Reading the interface of a minibinder against a bacterial transcriptional regulator

The target is a transcriptional regulator from the Rhizobium/Agrobacterium group, possibly just one domain of it. Its binding site spans a helix near the N-terminus and the helices, strand and loops toward the C-terminus.

Target sequence: MEADKQTVLLAEDDALVQMTLEEIMGDAGFNFVMVVTGQQAVDALEREPERFCALVTDIRMPGKLTGWDAAHRARELKPSLPVIYMTGDSAQEWRAHGVPDSVLLQKPFVPAQLVTALATLLNEAQTHMIHDPT

Starting binder, 94 residues: DLARELYDARQAIDSTLEQIRERRRAARRGGPPPPPPPDDPRFRGASLAPPLRTDEEFDEMERFYYRVFRRVLRRIYREHFGGRRRRRRRRRRR

Structure prediction before any mutation:
Amino acid sequence: MEADKQTVLLAEDDALVQMTLEEIMGDAGFNFVMVVTGQQAVDALEREPERFCALVTDIRMPGKLTGWDAAHRARELKPSLPVIYMTGDSAQEWRAHGVPDSVLLQKPFVPAQLVTALATLLNEAQTHMIHDPT
Amino acid sequence: DLARELYDARQAIDSTLEQIRERRRAARRGGPPPPPPPDDPRFRGASLAPPLRTDEEFDEMERFYYRVFRRVLRRIYREHFGGRRRRRRRRRRR
């Protein structure tokens, strides 16, 4: 049916959180690409902007670019791209820096929290509503 | 090298477990999480996946993370000892 599933871009530098994400994506049946810096996330988005159906990113990663930067760039390339942020403890900046209609998950999180958020955002991003286009 | 990776993984595992335990203690104290600011679309995550409240939910979370922990440690060990040939523990056929 769908010959080419879109891929989730995952940006996370912590090996434990990377394994957590891999478990969740595998169990839920998502394809994914894992990167470990904000710059790598931006590079991947710029190289293949139509490849990714969503961005799931840690806020703080090594290097100069943050998850905030990656998400803003992602929305410049695809204005409706689902964005989920993961935070250990930087929720105080969420209001100032998060892109609209994104989701913030606090680490550690359970599979249902990520999968439900991702599925909901993906459905909203693809739905060109007959009733309500907003 | 291996020892550093195992040490770093263990520290991350212990930190994760402590965070789960702290959230369980907070839930048991009955303090609700702060409500999200109204009308801020960036707080949709709190609405989509509310925080865990019950001991059963925290037990499920811990079971999930113990599975992750074992797989992280196995991956580290496998990669340093050529475990790609010794992954037969996954019933890959011998």

At the start, the binder's second helix lies against target Leu16 to Ile24 and Pro108 to Pro111. Its first helix also reaches target Leu16 and Pro108, while the stretch between its helices passes target Trp94, Asp101 and Gln113.

All structures and effects here are computed, and none has been checked by experiment. Every change is in the binder, and each mutant is compared with the parent, the best design up to that point.

1. What does P50K/R67E do to the starting design? Result: It is predicted to weaken binding, and the parent stays. In the binder's loop, Pro50 only grazes target Gln113, whereas Lys50 makes a backbone hydrogen bond to it. On the second helix, Arg67 sits loosely by target Glu23 and Asp27, and Glu67 has no stable contact. Placing an acid beside two acids may be the cost. Binder Phe64 also stops packing on target Ile24.

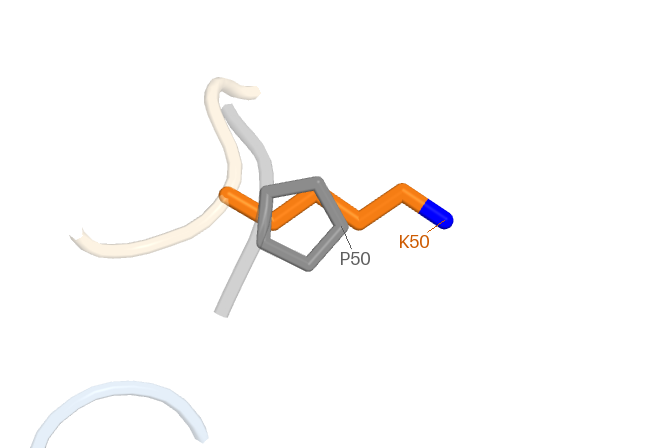
P50K, with no target residue near enough to draw; close-ups show the old side chain in gray, the new in orange and target residues in blue. Dashes in these pictures mark polar contacts in a single prediction; some don't hold up in repeat predictions, and the text doesn't count them.

2. How does P50N/M61I fare? Result: Predicted binding weakens sharply, so neither change is kept. Asn50 makes the same backbone bond as Lys50. On the second helix, Ile61 touches target Pro108, Phe109 and Val110, just as Met61 does, but binder Tyr65 stops packing on Phe109, and binder Arg23 on Pro108. A branched side chain may fit less well than flexible methionine and disturb its neighbors.

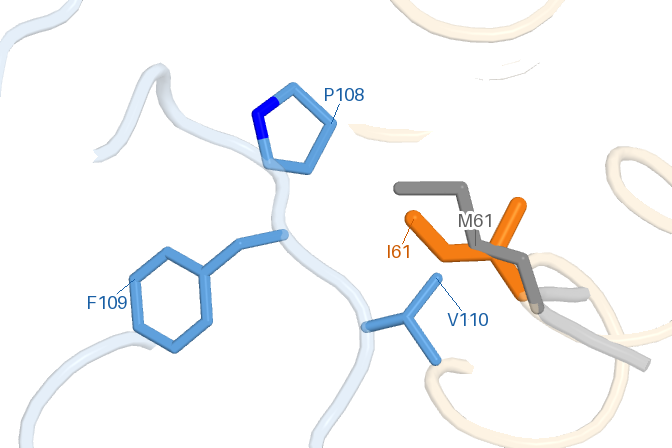
M61I with target Pro108, Phe109 and Val110.

3. What follows from F43V/A49E? Result: Binding is predicted to stay about the same, and the parent is retained. Both loop positions keep their partners, with Val43 on target Trp94 and Glu49 on target Gln113. These contacts seem to tolerate a smaller side chain at 43 and a charged one at 49.

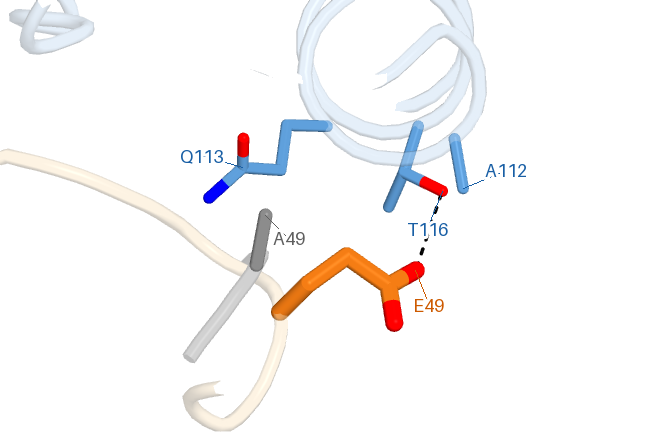
A49E with target Ala112, Gln113 and Thr116.

4. What is the effect of R23K/M61Y? Result: This pair is predicted to weaken binding greatly and is dropped. From the first helix, Arg23 packs on target Pro108 and hydrogen-bonds to its backbone, while the shorter Lys23 only brushes Lys107 and Pro108. Tyr61 keeps methionine's partners and adds target Pro111, though a wider contact need not be a better fit. Binder Arg75 also loses its salt bridge to target Glu22.

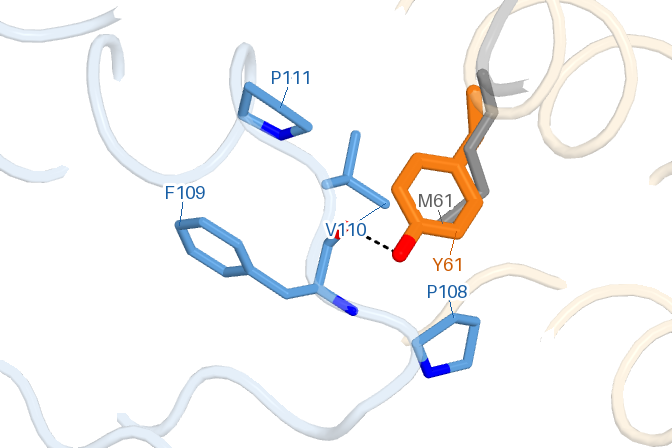
M61Y with target Pro108, Phe109, Val110 and Pro111.

5. How does M61S/F69V compare with the parent? Result: Predicted binding is far weaker, and the parent stands. Ser61 gives up methionine's packing, leaving a faint touch on target Val110. Further along the helix, Val69 loses the contact Phe69 makes with target Leu16. The binder shifts, and its Thr16 and Arg23 lose contacts with target Pro108. Shrinking two hydrophobic side chains probably leaves the helix poorly seated.

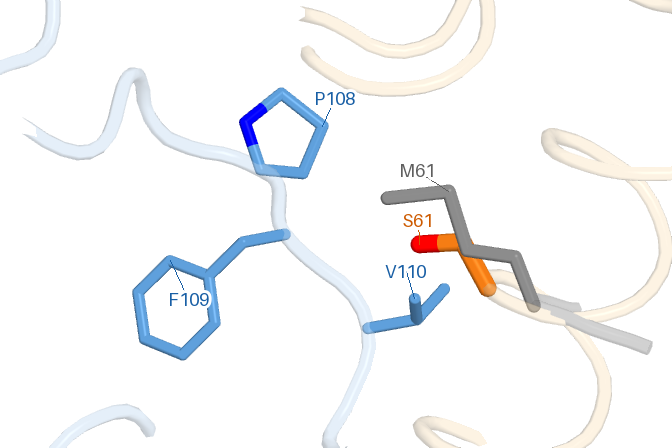
M61S with target Pro108, Phe109 and Val110.

6. What happens with P41N/Y65N? Result: The mutant is predicted to weaken binding severely and is discarded. In the parent, loop residue Pro41 hardly meets target Asp101, whereas Tyr65, on the second helix, packs on target Thr20, Pro108 and Phe109 and hydrogen-bonds to the Phe109 backbone. The mutant cannot be placed reliably, so its contacts are unknown. Losing the well-connected tyrosine is the likelier cause.

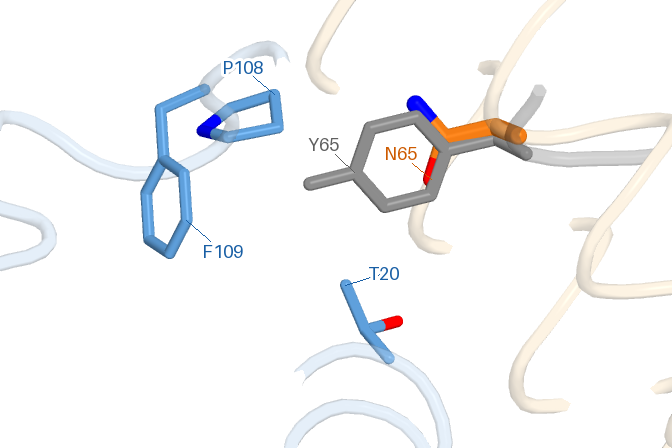
Y65N with target Thr20, Pro108 and Phe109.

7. What about L52I/Y65N? Result: A large weakening of binding is predicted, leaving the parent in place. In the loop, Ile52 keeps leucine's contact with target Val110 and adds Gln113. Asn65 holds none of tyrosine's contacts, and the binder moves. Asparagine can form hydrogen bonds, but it presumably lacks the reach and broad ring that this spot calls for.

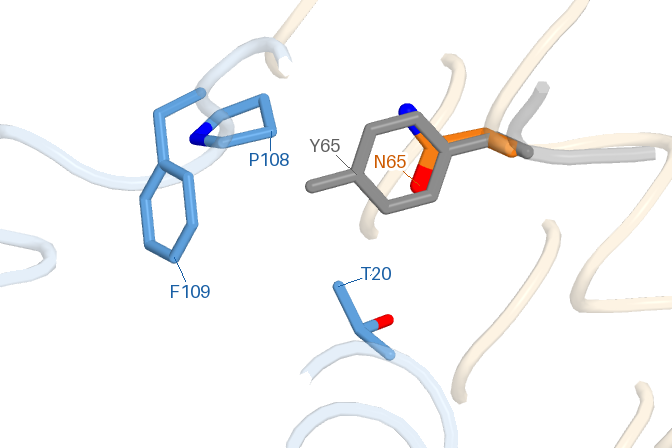
Y65N beside target Thr20, Pro108 and Phe109.

8. How does I20L/F69M affect the design? Result: Binding is predicted to weaken substantially, and the pair is set aside. On the first helix, Ile20 skims target Pro108, and Leu20 makes no lasting contact. Met69 loses phenylalanine's packing on target Leu16, and binder Tyr65 no longer packs on target Phe109. Both changes preserve hydrophobicity, which suggests that shape matters too.

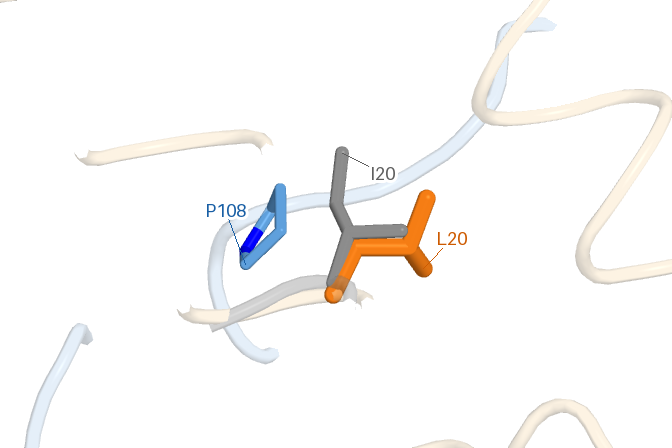
I20L with target Pro108.

9. What comes of V72I/R75F? Result: Predicted binding is essentially unchanged, so the parent continues. On the second helix, Ile72 adds target Ala15 to valine's contacts with Leu16 and Met19. Phe75 still packs on target Met19 but cannot form arginine's salt bridge with Glu22. A gain and a loss may cancel, or both may be small.

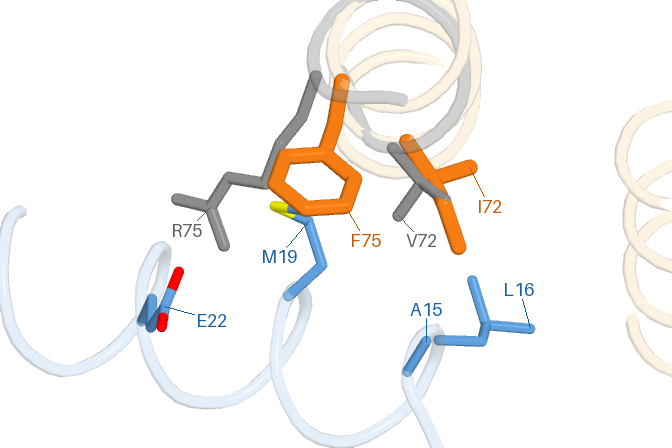
V72I/R75F with target Ala15, Leu16, Met19 and Glu22.

10. What does Q11R/A46I do? Result: It is predicted to strengthen binding and becomes the new parent. Position 11, on the first helix, has no stable target contact as either residue. In the binder's strand, Ala46 has none either, but Ile46 packs on target Trp94, Gly98 and Val99, and binder Gly45 gains a backbone hydrogen bond with target Ser102. The larger hydrophobic side chain plausibly secures this edge of the interface, though it is not tested alone.

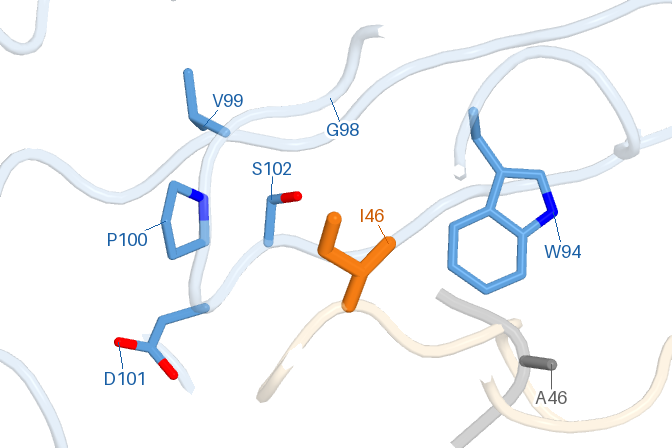
A46I, with the old binder laid onto the new pose, beside target Trp94, Gly98, Val99, Pro100, Asp101 and Ser102.

11. How does Q19T/V72L fare? Result: Stronger binding is predicted, and this mutant takes over as parent, carrying Q11R/A46I with it. On the first helix, Thr19 packs on target Pro108, as glutamine does. Leu72 keeps target Leu16 and trades Met19 for Ala15, while binder Val68 gains a contact with target Glu23. The second helix may sit more snugly, but the two changes cannot be separated.

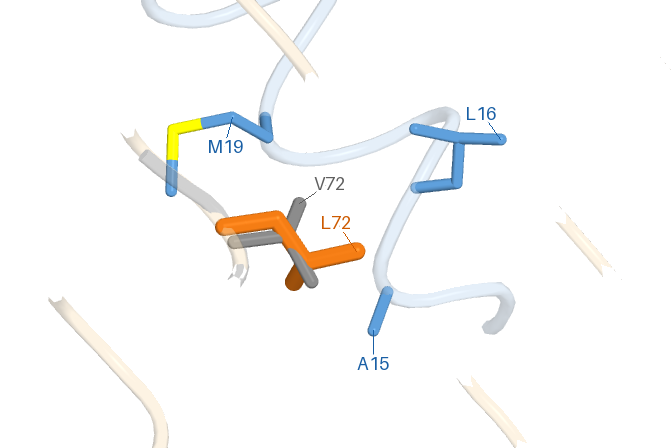
V72L with target Ala15, Leu16 and Met19.

12. What is the effect of G31I/L48Q? Result: The prediction shows little difference in binding, and neither change is adopted. Loop position 31 makes no steady contact before or after. In the strand, Leu48 packs on target Ala91 and Leu104, while Gln48 keeps only Leu104. Binder Arg23 also stops packing on target Gln106. These two lost contacts appear dispensable.

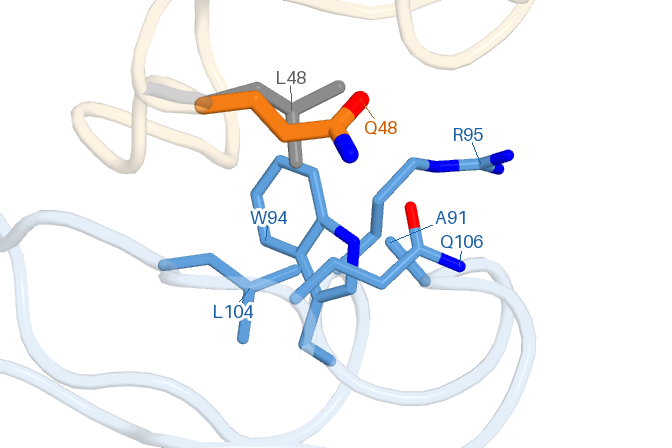
L48Q with target Ala91, Trp94, Arg95, Leu104 and Gln106.

13. What happens with R44Y/R75I? Result: These changes are predicted to weaken binding and are not kept. In the loop, Arg44 lies loosely near target Asp101, and Tyr44 has no stable partner. Ile75 stays on target Met19 without the Glu22 salt bridge, though binder Arg71 picks one up. Removing two positive charges near acids may hurt, but mutant 9 loses the same bridge with little effect, so that loss is not a full explanation.

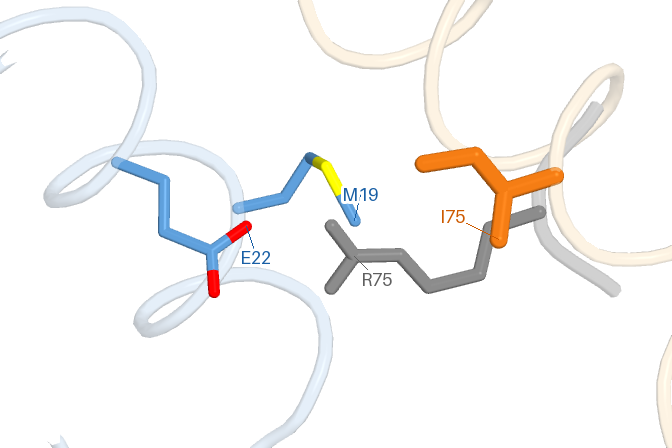
R75I with target Met19 and Glu22.

14. How does F64M/Y65I compare with the parent? Result: Predicted binding weakens by a wide margin, and the parent remains. Phe64 packs on target Thr20, Glu23, Ile24 and Pro111; Met64 keeps Thr20 and Pro111 and touches Val110 instead of the other two. Ile65 loses every tyrosine contact, and binder Arg67 loses a salt bridge with target Asp27. Hydrophobicity alone seems unable to replace these neighboring rings.

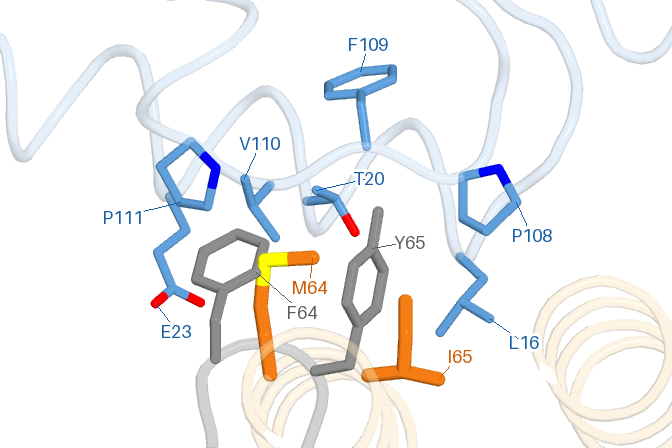
F64M/Y65I with target Leu16, Thr20, Glu23, Pro108, Phe109, Val110 and Pro111.

15. What follows from G45S/M61T? Result: The pair is predicted to weaken binding and goes no further. Gly45 makes backbone hydrogen bonds with target Asp101 and Ser102, which Ser45 loses, perhaps because the loop needs glycine's flexibility. Of methionine's three partners, Thr61 retains only target Val110. The binder shifts, and its Phe64 and Val68 leave target Glu23.

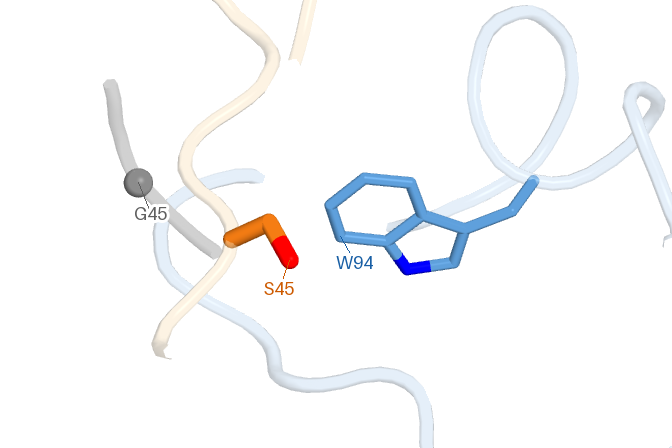
G45S, with the old binder laid onto the new pose, beside target Trp94.

16. What does P35D/F69I do? Result: Binding is predicted to hold roughly level, and the parent is kept. Loop position 35 has no stable contact as either residue. Ile69 touches target Leu16 more lightly than phenylalanine does, but binder Thr16 now packs on Leu16 and binder Leu72 on target Met19, possibly compensating. The ring at 69 therefore looks replaceable, and the losses in mutants 5 and 8 may owe much to their other changes.

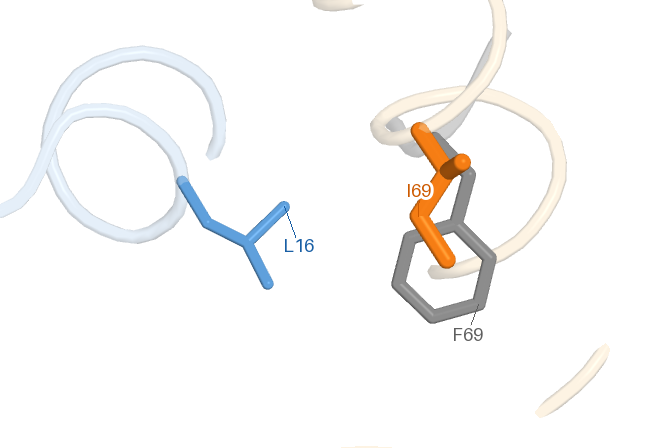
F69I with target Leu16.

17. How does Y65T/L72F fare? Result: Much weaker binding is predicted, so both changes are dropped. Thr65 makes none of tyrosine's contacts. Phe72 adds target Met19 to leucine's Ala15 and Leu16, while binder Phe69 loses target Leu16. The larger ring may crowd its neighbor, but the missing tyrosine is the feature shared with mutants 6, 7 and 14.

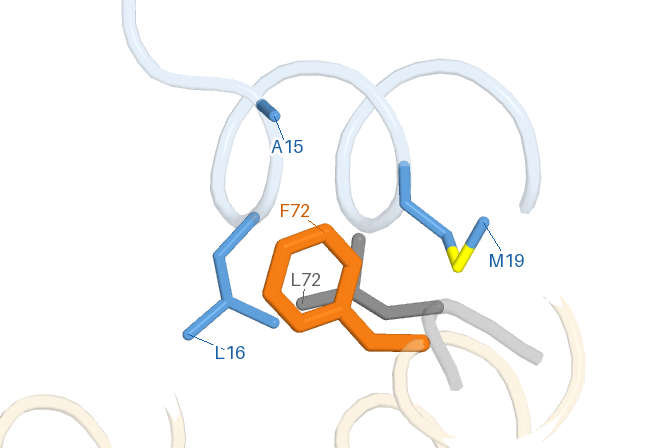
L72F with target Ala15, Leu16 and Met19.

18. What comes of T19I/L72I? Result: This mutant is predicted to weaken binding, and the parent stays. Ile19 packs on target Pro108, as threonine does. Ile72 keeps target Leu16 but exchanges Ala15 for Met19, and binder Val68 loses target Glu23. This reverses the contact shifts in mutant 11, hinting that leucine seats the helix better, although position 19 changes in both cases.

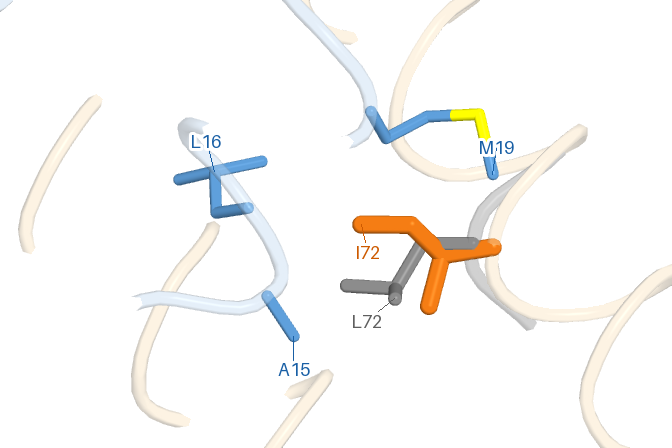
L72I with target Ala15, Leu16 and Met19.

The best design overall is mutant 11, which carries Q11R/Q19T/A46I/V72L. It is predicted to bind more strongly than the starting design, and its interface is modelled with confidence.

Final binder: DLARELYDARRAIDSTLETIRERRRAARRGGPPPPPPPDDPRFRGISLAPPLRTDEEFDEMERFYYRVFRRLLRRIYREHFGGRRRRRRRRRRR

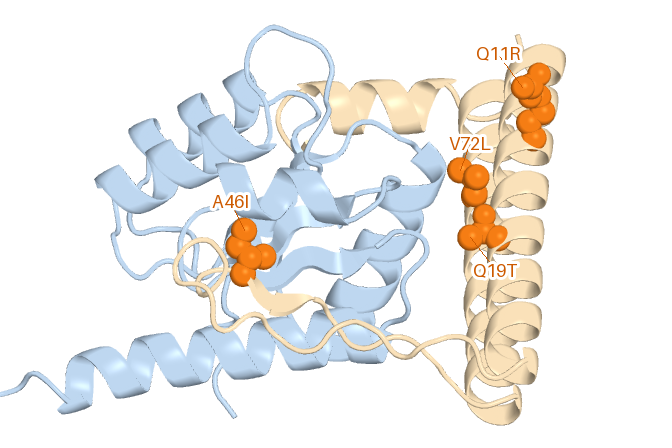
The whole final complex, with the target in pale blue, the binder in pale orange and side chains that differ from the start as orange spheres.

For this target, the predictions favor a helix that bridges the Leu16 to Ile24 surface and the Pro108 to Pro111 segment. Tyrosine at binder position 65 has the strongest support, combining ring packing with a hydrogen bond to the target Phe109 backbone. Flexible, hydrophobic Met61 comes next. Every mutant replacing either has weaker predicted binding, though always alongside a second change. Binder Phe64 and Arg23 are worth retaining on thinner evidence.

Around that core, the predictions favor hydrophobic side chains near target Ala15 and Leu16, with leucine at binder position 72 and phenylalanine or isoleucine at 69, plus threonine at 19 against target Pro108. The binder's strand does best with isoleucine at 46 against target Trp94, and with Gly45 making backbone hydrogen bonds. Binder Arg67, Arg71 and Arg75 complement target Glu22, Glu23 and Asp27, although Arg75 appears negotiable, as do binder positions 43, 48 and 49.

The predictions argue against shortening the side chain at binder position 65, replacing Met61 even with a residue that touches the same partners, and placing an acid opposite the target's acidic patch.